# Minibinder mutations against a DUF424 family protein

The target is a DUF424 family protein from Methanogenium.

Target sequence: MYMKIHRYSGVGHIVAVCDTELLNTTLTDEDLTIHVNEGFYGTTQCTDDEVKDAIMHASNCNLIGKKAIRIAIECGILDKNGYMMIGDVPHAQIYRT

Starting binder sequence: SKEELLKLNEELSDEGLKILEKIEKKYSEEGKEPPSNAQLQQKLINVISFMVFLSRETGDYDDLEEVMEVLKEVSPKIYQMVEQGLKQNQ

Co-folded model of the target and the binder:
């Protein structure tokens, strides 16, 4: 999986994770278009454990792909019904308290 | 301070509304050619993520609610995405 941590002084951080095969692809569902941008999701591959650790400590998560979503559900930070489909690809925003 | 966070959230609200205006204009001019909007949509998602954080830290949801009302009309799929994320932590 690809992962990038976006840190913003005084506000918090976002962990962006995407499945390996999705990077630089464009997903379309009706009027919505999401480009899985490498500038946002990064080009650094991370292990499952590295992703788990990052999302458990994140202020916010932006996750796209079946593997990324499965890991978040396994960690207990995303509900089994907490994602939406963009075509055939699951996507979730997680806002931590 | 709380006042600094409220000011930042107001600035993000202004930015979010400007992005929504650009997205709406592109849909009107370019139709349903989504790649031309991809960068704007990503930036909007990020702006809203920070507004959610700031609204929770300050307890003041007025600016977020304003952006969400416009988002529902302009980008219903992004609205649904944000709403789904908000419900998970209730």
């Amino acid at each position: 999986m690809y992962m990038k941590i976006h840190r913003y002084s005084g506000v918090g951080h976002i962990v962006a994770v995407c499945d390996t095969e999705l990077l630089n692809t464009t997903l379309t569902d009706e009027d919505l278009t999401i480009h899985v941008n490498e500038g946002f999701y990064g080009t650094t591959q991370c292990t499952d454990d590295e992703v788990k650790d990052a999302i458990m400590h994140a202020s916010n998560c932006n996750l796209i792909g079946k593997k990324a979503i499965r890991i978040a559900i396994e960690c207990g930070i995303l509900d089994k019904n907490g994602y939406m489909m963009i075509g055939d690809v699951p996507h979730a925003q997680i806002y931590r308290t | 301070s709380k006042e600094e966070l409220l000011k930042l959230n107001e600035e993000l609200s202004d930015e979010g509304l400007k992005i929504l205006e650009k997205i709406e204009k592109k849909y009107s001019e370019e139709g349903k050619e989504p790649p031309s909007n991809a960068q704007l949509q990503q930036k909007l998602i990020n702006v809203i993520s920070f507004m959610v954080f700031l609204s929770r830290e300050t307890g003041d949801y007025d600016d977020l609610e304003e952006v969400m009302e416009v988002l529902k009309e302009v980008s219903p799929k992004i609205y649904q995405m944000v709403e789904q994320g908000l419900k998970q932590n209730q």

All structures and effects on binding are computed rather than measured, and may be mistaken.

## 1. Candidate P35E+A38G+F50I+M81I

Together, the binder mutations P35E+A38G+F50I+M81I are predicted to stabilize the complex, and they are carried forward. In the binder's helix 2, A38 rests against target H35, whereas G38 forms a backbone-to-backbone hydrogen bond with it. Removing the methyl group may let the helix approach this target strand more closely, and binder Q41 now reaches target D31, L32 and T33.

Further along helix 2, I50 keeps only target Y8 from the patch that F50 covered, while position 35 has no steady contact before or after. In helix 4, I81 meets target M84, H91 and Q93, as methionine did. No single mutation can be credited with the gain.

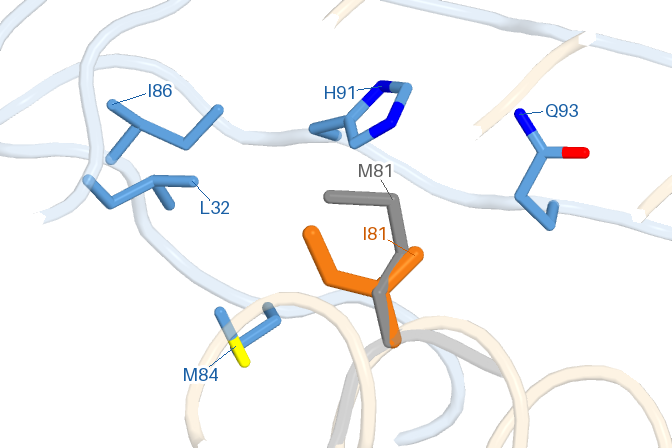
M81I beside target M84, H91 and Q93, with the old side chain gray, the new one orange and target residues blue. Only one of the repeated predictions is pictured each time, with dashes for its possible hydrogen bonds; the text goes by what most predictions agree on, which may be fewer bonds.

## 2. Candidate F53M

F53M scores above the best design so far and is retained. The phenylalanine in helix 2 touches target V11 and S59, while methionine spreads across target Y8, V11, G12, H13, I14 and N60. A flexible, unbranched hydrophobic chain probably follows this surface better than a rigid ring can.

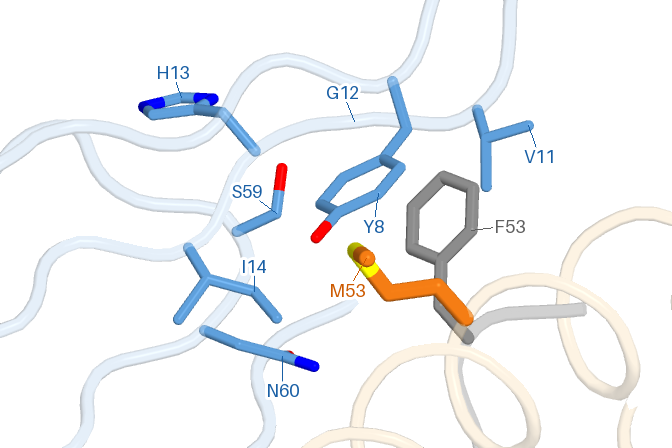
F53M with target Y8, V11 to I14, S59 and N60.

## 3. Candidate N37S+S49Y+R56Y+Q84T

N37S+S49Y+R56Y+Q84T is predicted to destabilize the complex severely and is discarded. In helix 2, Y49 replaces a small serine bonded to target N60 and Q93 with a ring that contacts target I14, N60, C61, Q93 and Y95. Y56 gives up arginine's hydrogen bonds to the target backbone at Y95 and R96, and position 37 only grazes target T33 in either form. In helix 4, T84 loses the bond to the backbone of target N81. The tyrosine at 49 may crowd the interface despite its extra contacts, but its effect is not isolated.

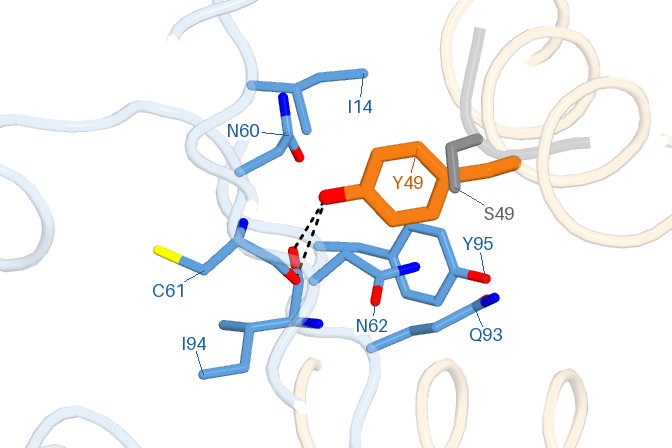
S49Y among target I14, N60 to N62 and Q93 to Y95.

## 4. Candidate V82K+N89H

The pair V82K+N89H is predicted to be harmful and is not kept. V82 in helix 4 lies against target Y95, and lysine replaces this nonpolar contact with hydrogen bonds to target Q93 and Y95. In the binder's terminal loop, H89 touches target Y95 but lacks asparagine's bond to its backbone. Binder I45 and S49 also lose contacts. The cost of placing a charge in a partly hydrophobic patch is one possible cause.

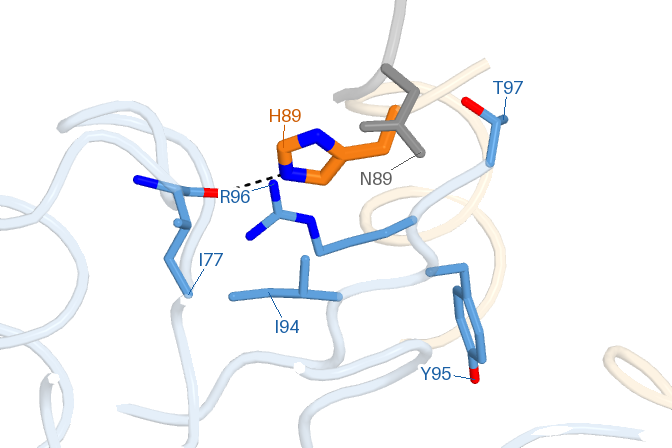
N89H near target I77 and I94 to T97.

## 5. Candidate R56K

R56K is predicted to be harmless but offers no gain, so arginine stays. In helix 2, R56 leans on target Y95 and hydrogen-bonds to the backbone of target Y95 and R96, whereas K56 only touches target T97. The unchanged outcome suggests that these bonds near the target's C-terminus add little net stability.

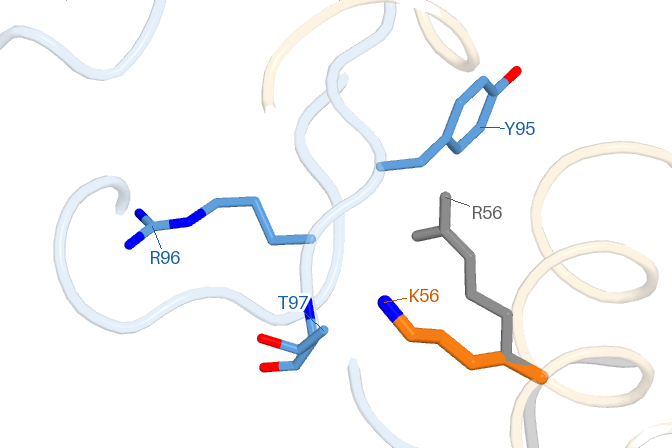
R56K beside target Y95, R96 and T97.

## 6. Candidate G38Y+Q39I+K77A+L86M

G38Y+Q39I+K77A+L86M scores far below the best design so far and is dropped. In helix 2, Y38 contacts target T26, T33 and H35 but loses the backbone bond to H35, and I39 gives up glutamine's contact with that histidine. Binder Q41 loses its bonds to the same stretch of target, which suggests that the ring pushes the helix away. In helix 4, A77 cannot form lysine's salt bridges to target D29 and E30, while M86 preserves the contact with target Y95. Several of these losses could contribute.

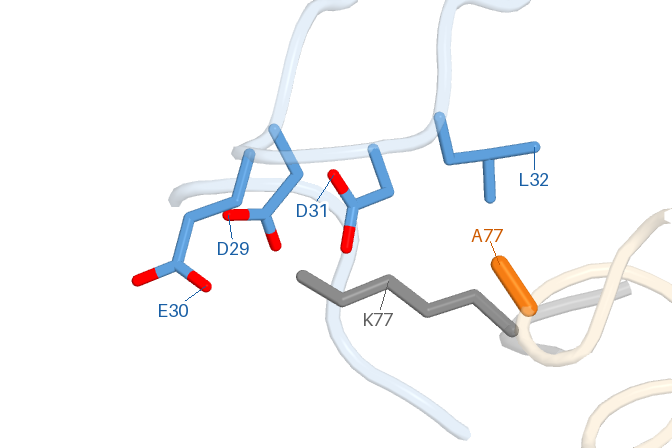
K77A next to target D29, E30, D31 and L32.

## 7. Candidate I81Q+Q88M

A large destabilization is predicted for I81Q+Q88M, and neither helix 4 mutation is kept. Q81 keeps isoleucine's neighbors, target M84, H91 and Q93, and adds hydrogen bonds to the last two. These may not repay the cost of removing a polar amide from water. M88 touches target D79, but its side chain cannot replace glutamine's bonds to the target backbone at D79 and G82. Binder E33 also takes over from Q41 along target D31 to T33.

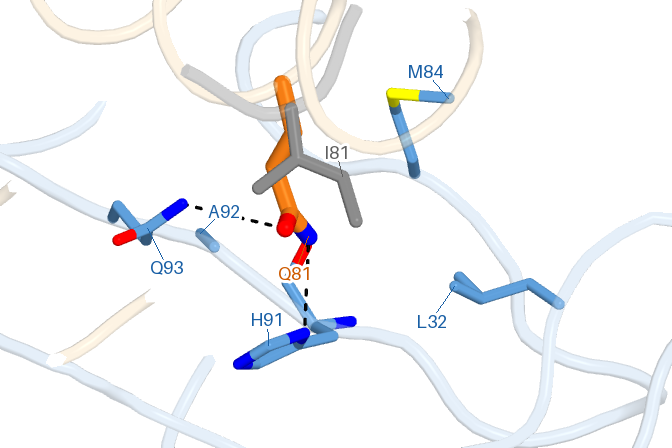
I81Q with target L32, M84, H91, A92 and Q93.

## 8. Candidate N37L+M53F

N37L+M53F is predicted to be strongly harmful and is set aside. In helix 2, L37 makes firmer contact with target T33 than asparagine does, although binder Q41 loses target D31 and L32. F53 retreats from methionine's broad footprint to target V11 and S59. Because this reverses the gain of candidate 2, the ring probably explains at least part of the decline.

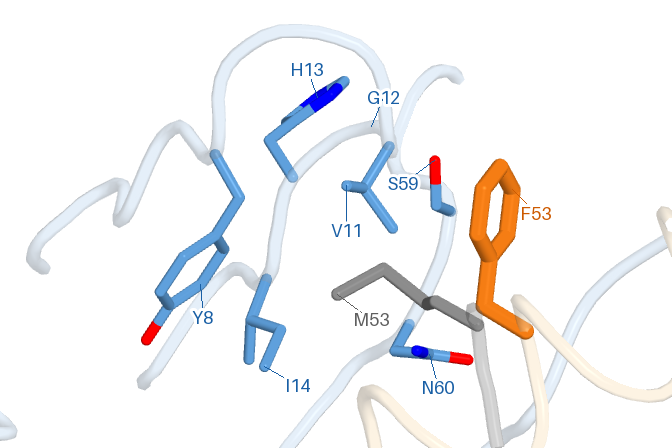
M53F with target Y8, V11 to I14, S59 and N60.

## 9. Candidate G38S+S49G

With G38S+S49G, the binder scores below the best design so far, which stays in place. Both positions are in helix 2. S38 touches target T33, I34 and H35 but lacks glycine's backbone bond to H35. G49 keeps the backbone bond to target N60 and loses serine's bond to target Q93. Crowding at 38, the missing hydroxyl at 49 or glycine's weak preference for helices could each be responsible.

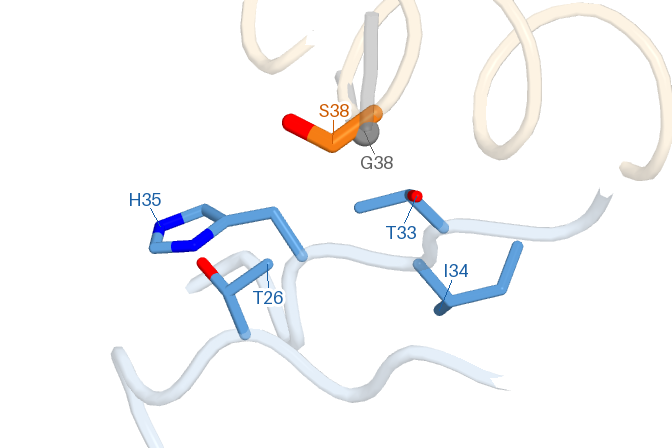
G38S beside target T26, T33, I34 and H35.

## 10. Candidate Q42Y+Q84S

Q42Y+Q84S is predicted to destabilize the complex and is not adopted. In helix 2, Q42 hydrogen-bonds to target Y41, whereas Y42 lies against target N37 and F40. In helix 4, serine appears too short to reach the backbone of target N81 as glutamine does, and it only brushes target G82. Either change could account for the result.

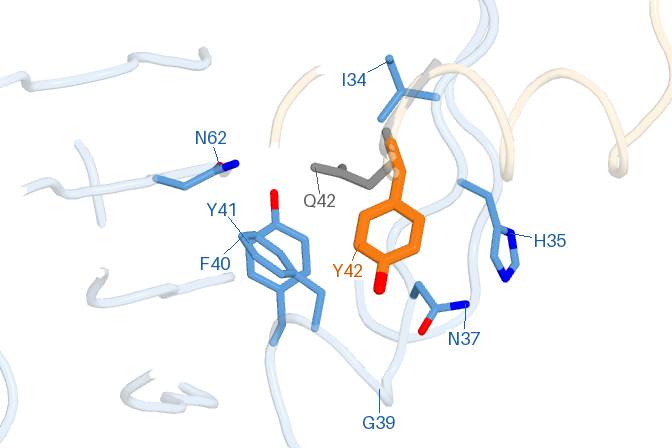
Q42Y near target I34, H35, N37, F40 and Y41.

## 11. Candidate L8E+Q84I

L8E+Q84I is predicted to be helpful and becomes the best design so far. Position 8, in helix 1, has no steady target contact with either side chain. In helix 4, I84 trades the bond to the backbone of target N81 for nonpolar contact with target G82. Glycine leaves its backbone exposed, which may suit a hydrophobic neighbor. Binder E35 also gains contact with target H35, and an indirect contribution from E8 cannot be excluded.

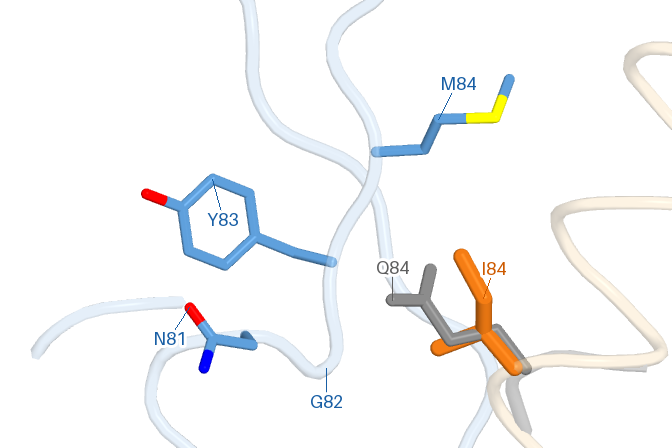
Q84I against the target segment N81 to M84.

## 12. Candidate R56K

In this new background, R56K scores level with the best design so far, and arginine again remains. Lysine touches target T97 in place of the backbone bonds to target Y95 and R96, while binder S49 shifts a hydrogen bond from target N60 to Q93. Either long, positively charged side chain seems adequate at this point on helix 2.

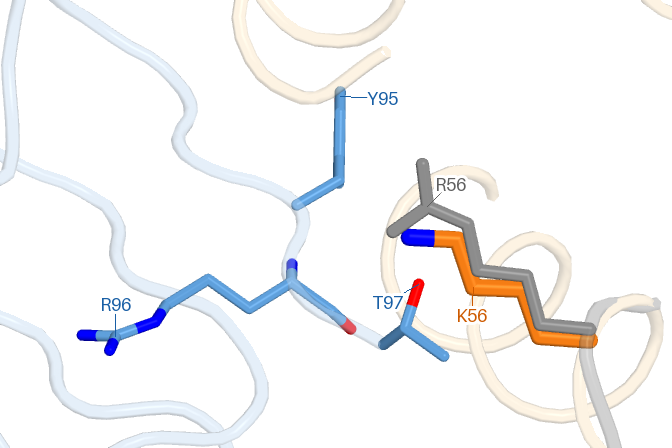
R56K with the target's terminal residues Y95 to T97.

## 13. Candidate N37K+N89R

The combination N37K+N89R is predicted to be harmful and is left behind. In helix 2, K37 turns a glancing contact with target T33 into a firm one and bonds to the backbone of target D31. In the terminal loop, R89 loses asparagine's bond to the backbone of target Y95 and finds no steady partner. Other helix 2 contacts are both gained and lost, so the cause remains unclear.

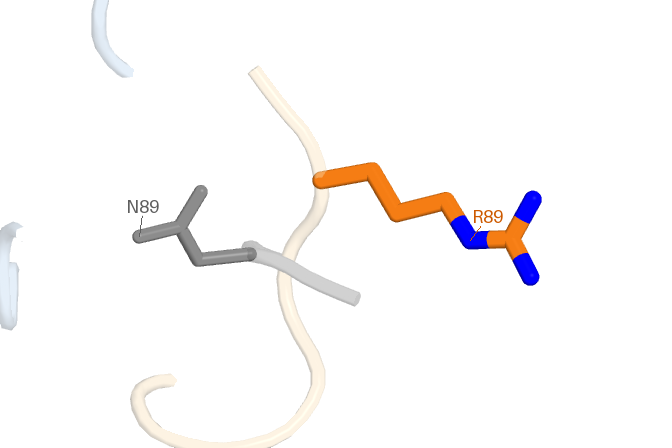
N89R, with the old binder laid onto the new pose and no target residue close enough to be drawn.

## 14. Candidate Q42N+S49N+M53F+K77R

Q42N+S49N+M53F+K77R scores below the best design so far and goes no further. In helix 2, the shorter N42 loses the bond to target Y41 and only skims the nearby surface. N49 keeps the bonds to target N60 and adds contacts with target I14, Q93 and Y95, while F53 loses methionine's reach to target Y8, H13, I14 and N60. In helix 4, R77 moves the salt bridge from target E30 to D29. Given candidate 2, the phenylalanine is a likely contributor.

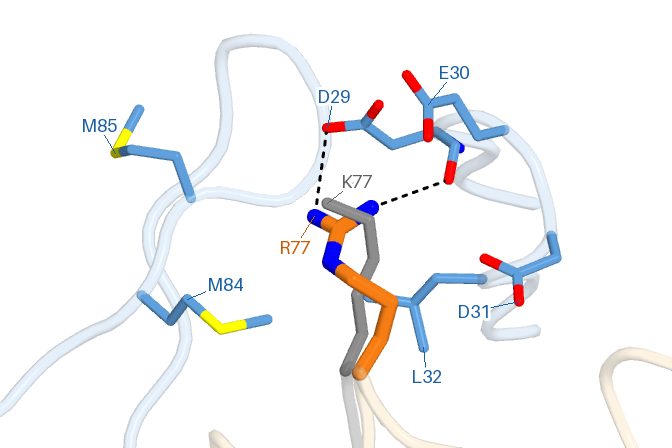
K77R with target D29 to L32, M84 and M85.

## 15. Candidate Q42L+I84M

Q42L+I84M is predicted to stabilize the complex, and both mutations are carried forward. In helix 2, leucine replaces the hydrogen bond to target Y41 with nonpolar contact against target F40 and Y41, aromatic residues on a target helix that plausibly favor a greasy partner. In helix 4, the longer methionine extends isoleucine's contact with target G82 to Y83. Binder Q88 also gains a bond to the backbone of target I77. The share of each mutation is unknown.

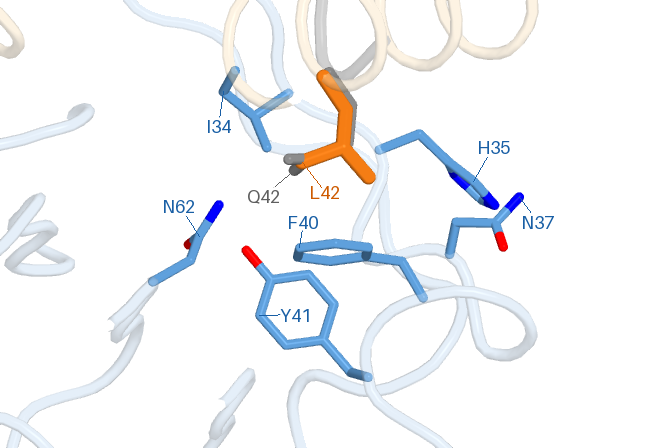
Q42L beside target F40 and Y41, with I34, H35, N37 and N62 nearby.

## 16. Candidate L42F

On its own, L42F is predicted to be very harmful, so leucine stays. The ring keeps the contacts with target F40 and Y41 and adds target N37. However, binder Y27 in helix 1 loses target D31, and binder E35 loses target H35. Phenylalanine is probably too bulky here and shifts the neighboring parts of the binder.

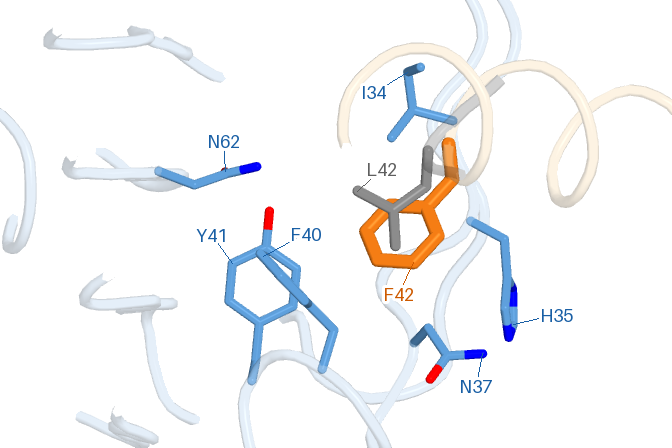
L42F among target I34, H35, N37, F40, Y41 and N62.

## 17. Candidate G38A+S49N+M53F+R56K

The helix 2 set G38A+S49N+M53F+R56K scores far below the best design so far and is discarded. A38 keeps the backbone bond to target H35 while pressing against target T33 to H35. N49 adds contacts with target I14, Q93 and Y95, and K56 retains the backbone bonds to target Y95 and R96. F53 again covers less than methionine, and binder Y27 and E35 lose their partners. Since R56K alone is neutral, the other mutations are likelier causes.

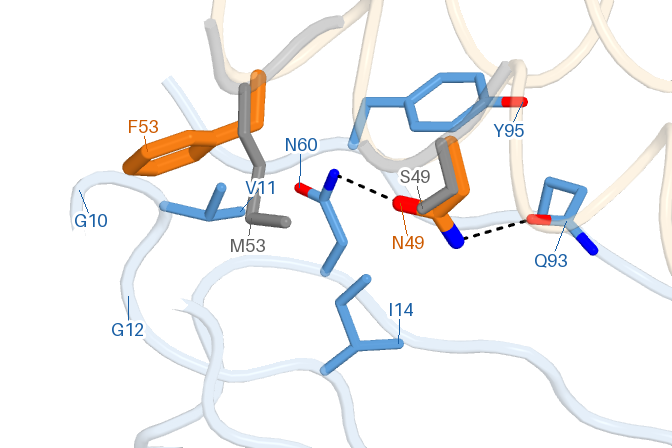
M53F and S49N with target G10 to G12, I14, N60, Q93 and Y95.

## 18. Candidate K77R

K77R is predicted to leave stability essentially unchanged, and lysine is retained. In helix 4, both side chains form salt bridges with target D29 and E30 and lie against target L32 and M84. Arginine adds bonds to the target backbone at D29 and M85 without evident benefit, suggesting that the shared charge and long aliphatic stem matter more.

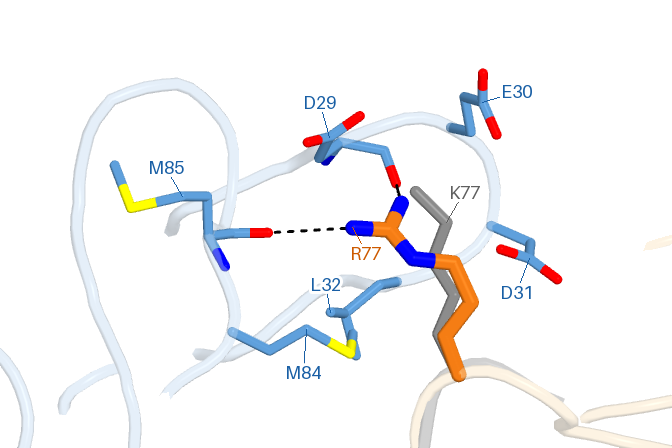
K77R beside target D29, E30, L32, M84 and M85.

## 19. Candidate G38Y

G38Y alone is predicted to destabilize the complex greatly and is not kept. Tyrosine touches target H35 but removes the backbone bond to it, and binder E35 loses that histidine too. This supports the inference from candidate 6 that a large side chain holds helix 2 away from the target strand.

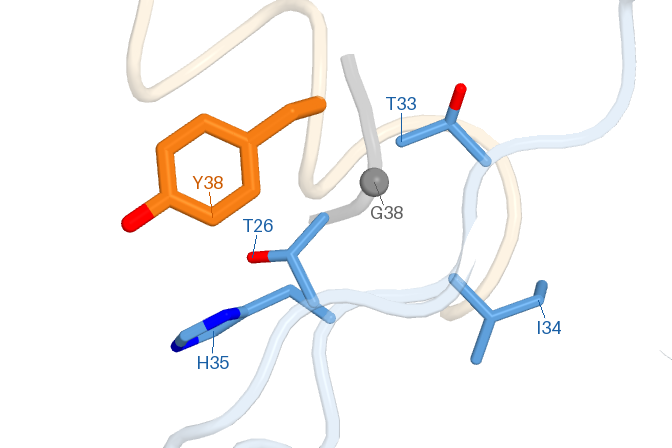
G38Y next to target T26, T33, I34 and H35.

## Final design and what the target favors

The overall best is candidate 15, which carries L8E+P35E+A38G+Q42L+F50I+F53M+M81I+Q84M relative to the start. It scores far above the starting binder, and its interface is predicted with confidence.

Final binder sequence: SKEELLKENEELSDEGLKILEKIEKKYSEEGKEPESNGQLQLKLINVISIMVMLSRETGDYDDLEEVMEVLKEVSPKIYQIVEMGLKQNQ

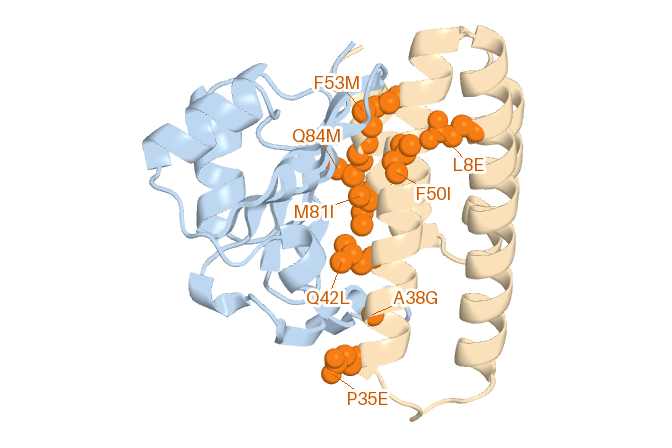
The final complex, with the target pale blue, the binder pale orange and side chains that differ from the start shown as orange spheres.

The predictions favor an interface carried by binder helices 2 and 4. On helix 2, they favor glycine at 38 against the target strand at H35, leucine at 42 against target F40 and Y41, and flexible methionine at 53 across target Y8, G12 to I14 and N60. Aromatic rings at these positions are best avoided, and single mutations show a penalty at each. Serine at 49 suits target N60, although its replacements were tried only in combinations. Position 56 accepts arginine or lysine.

On helix 4, the predictions favor lysine or arginine at 77, facing the acidic target D29 and E30. They also favor hydrophobic side chains at 81 against target M84, H91 and Q93, at 82 against target Y95, and at 84 against target G82 and Y83. Polar replacements at these three sites appear only in lower-scoring candidates, always alongside other mutations. Throughout, a close fit is predicted to serve this target better than extra bulk or extra hydrogen bonds.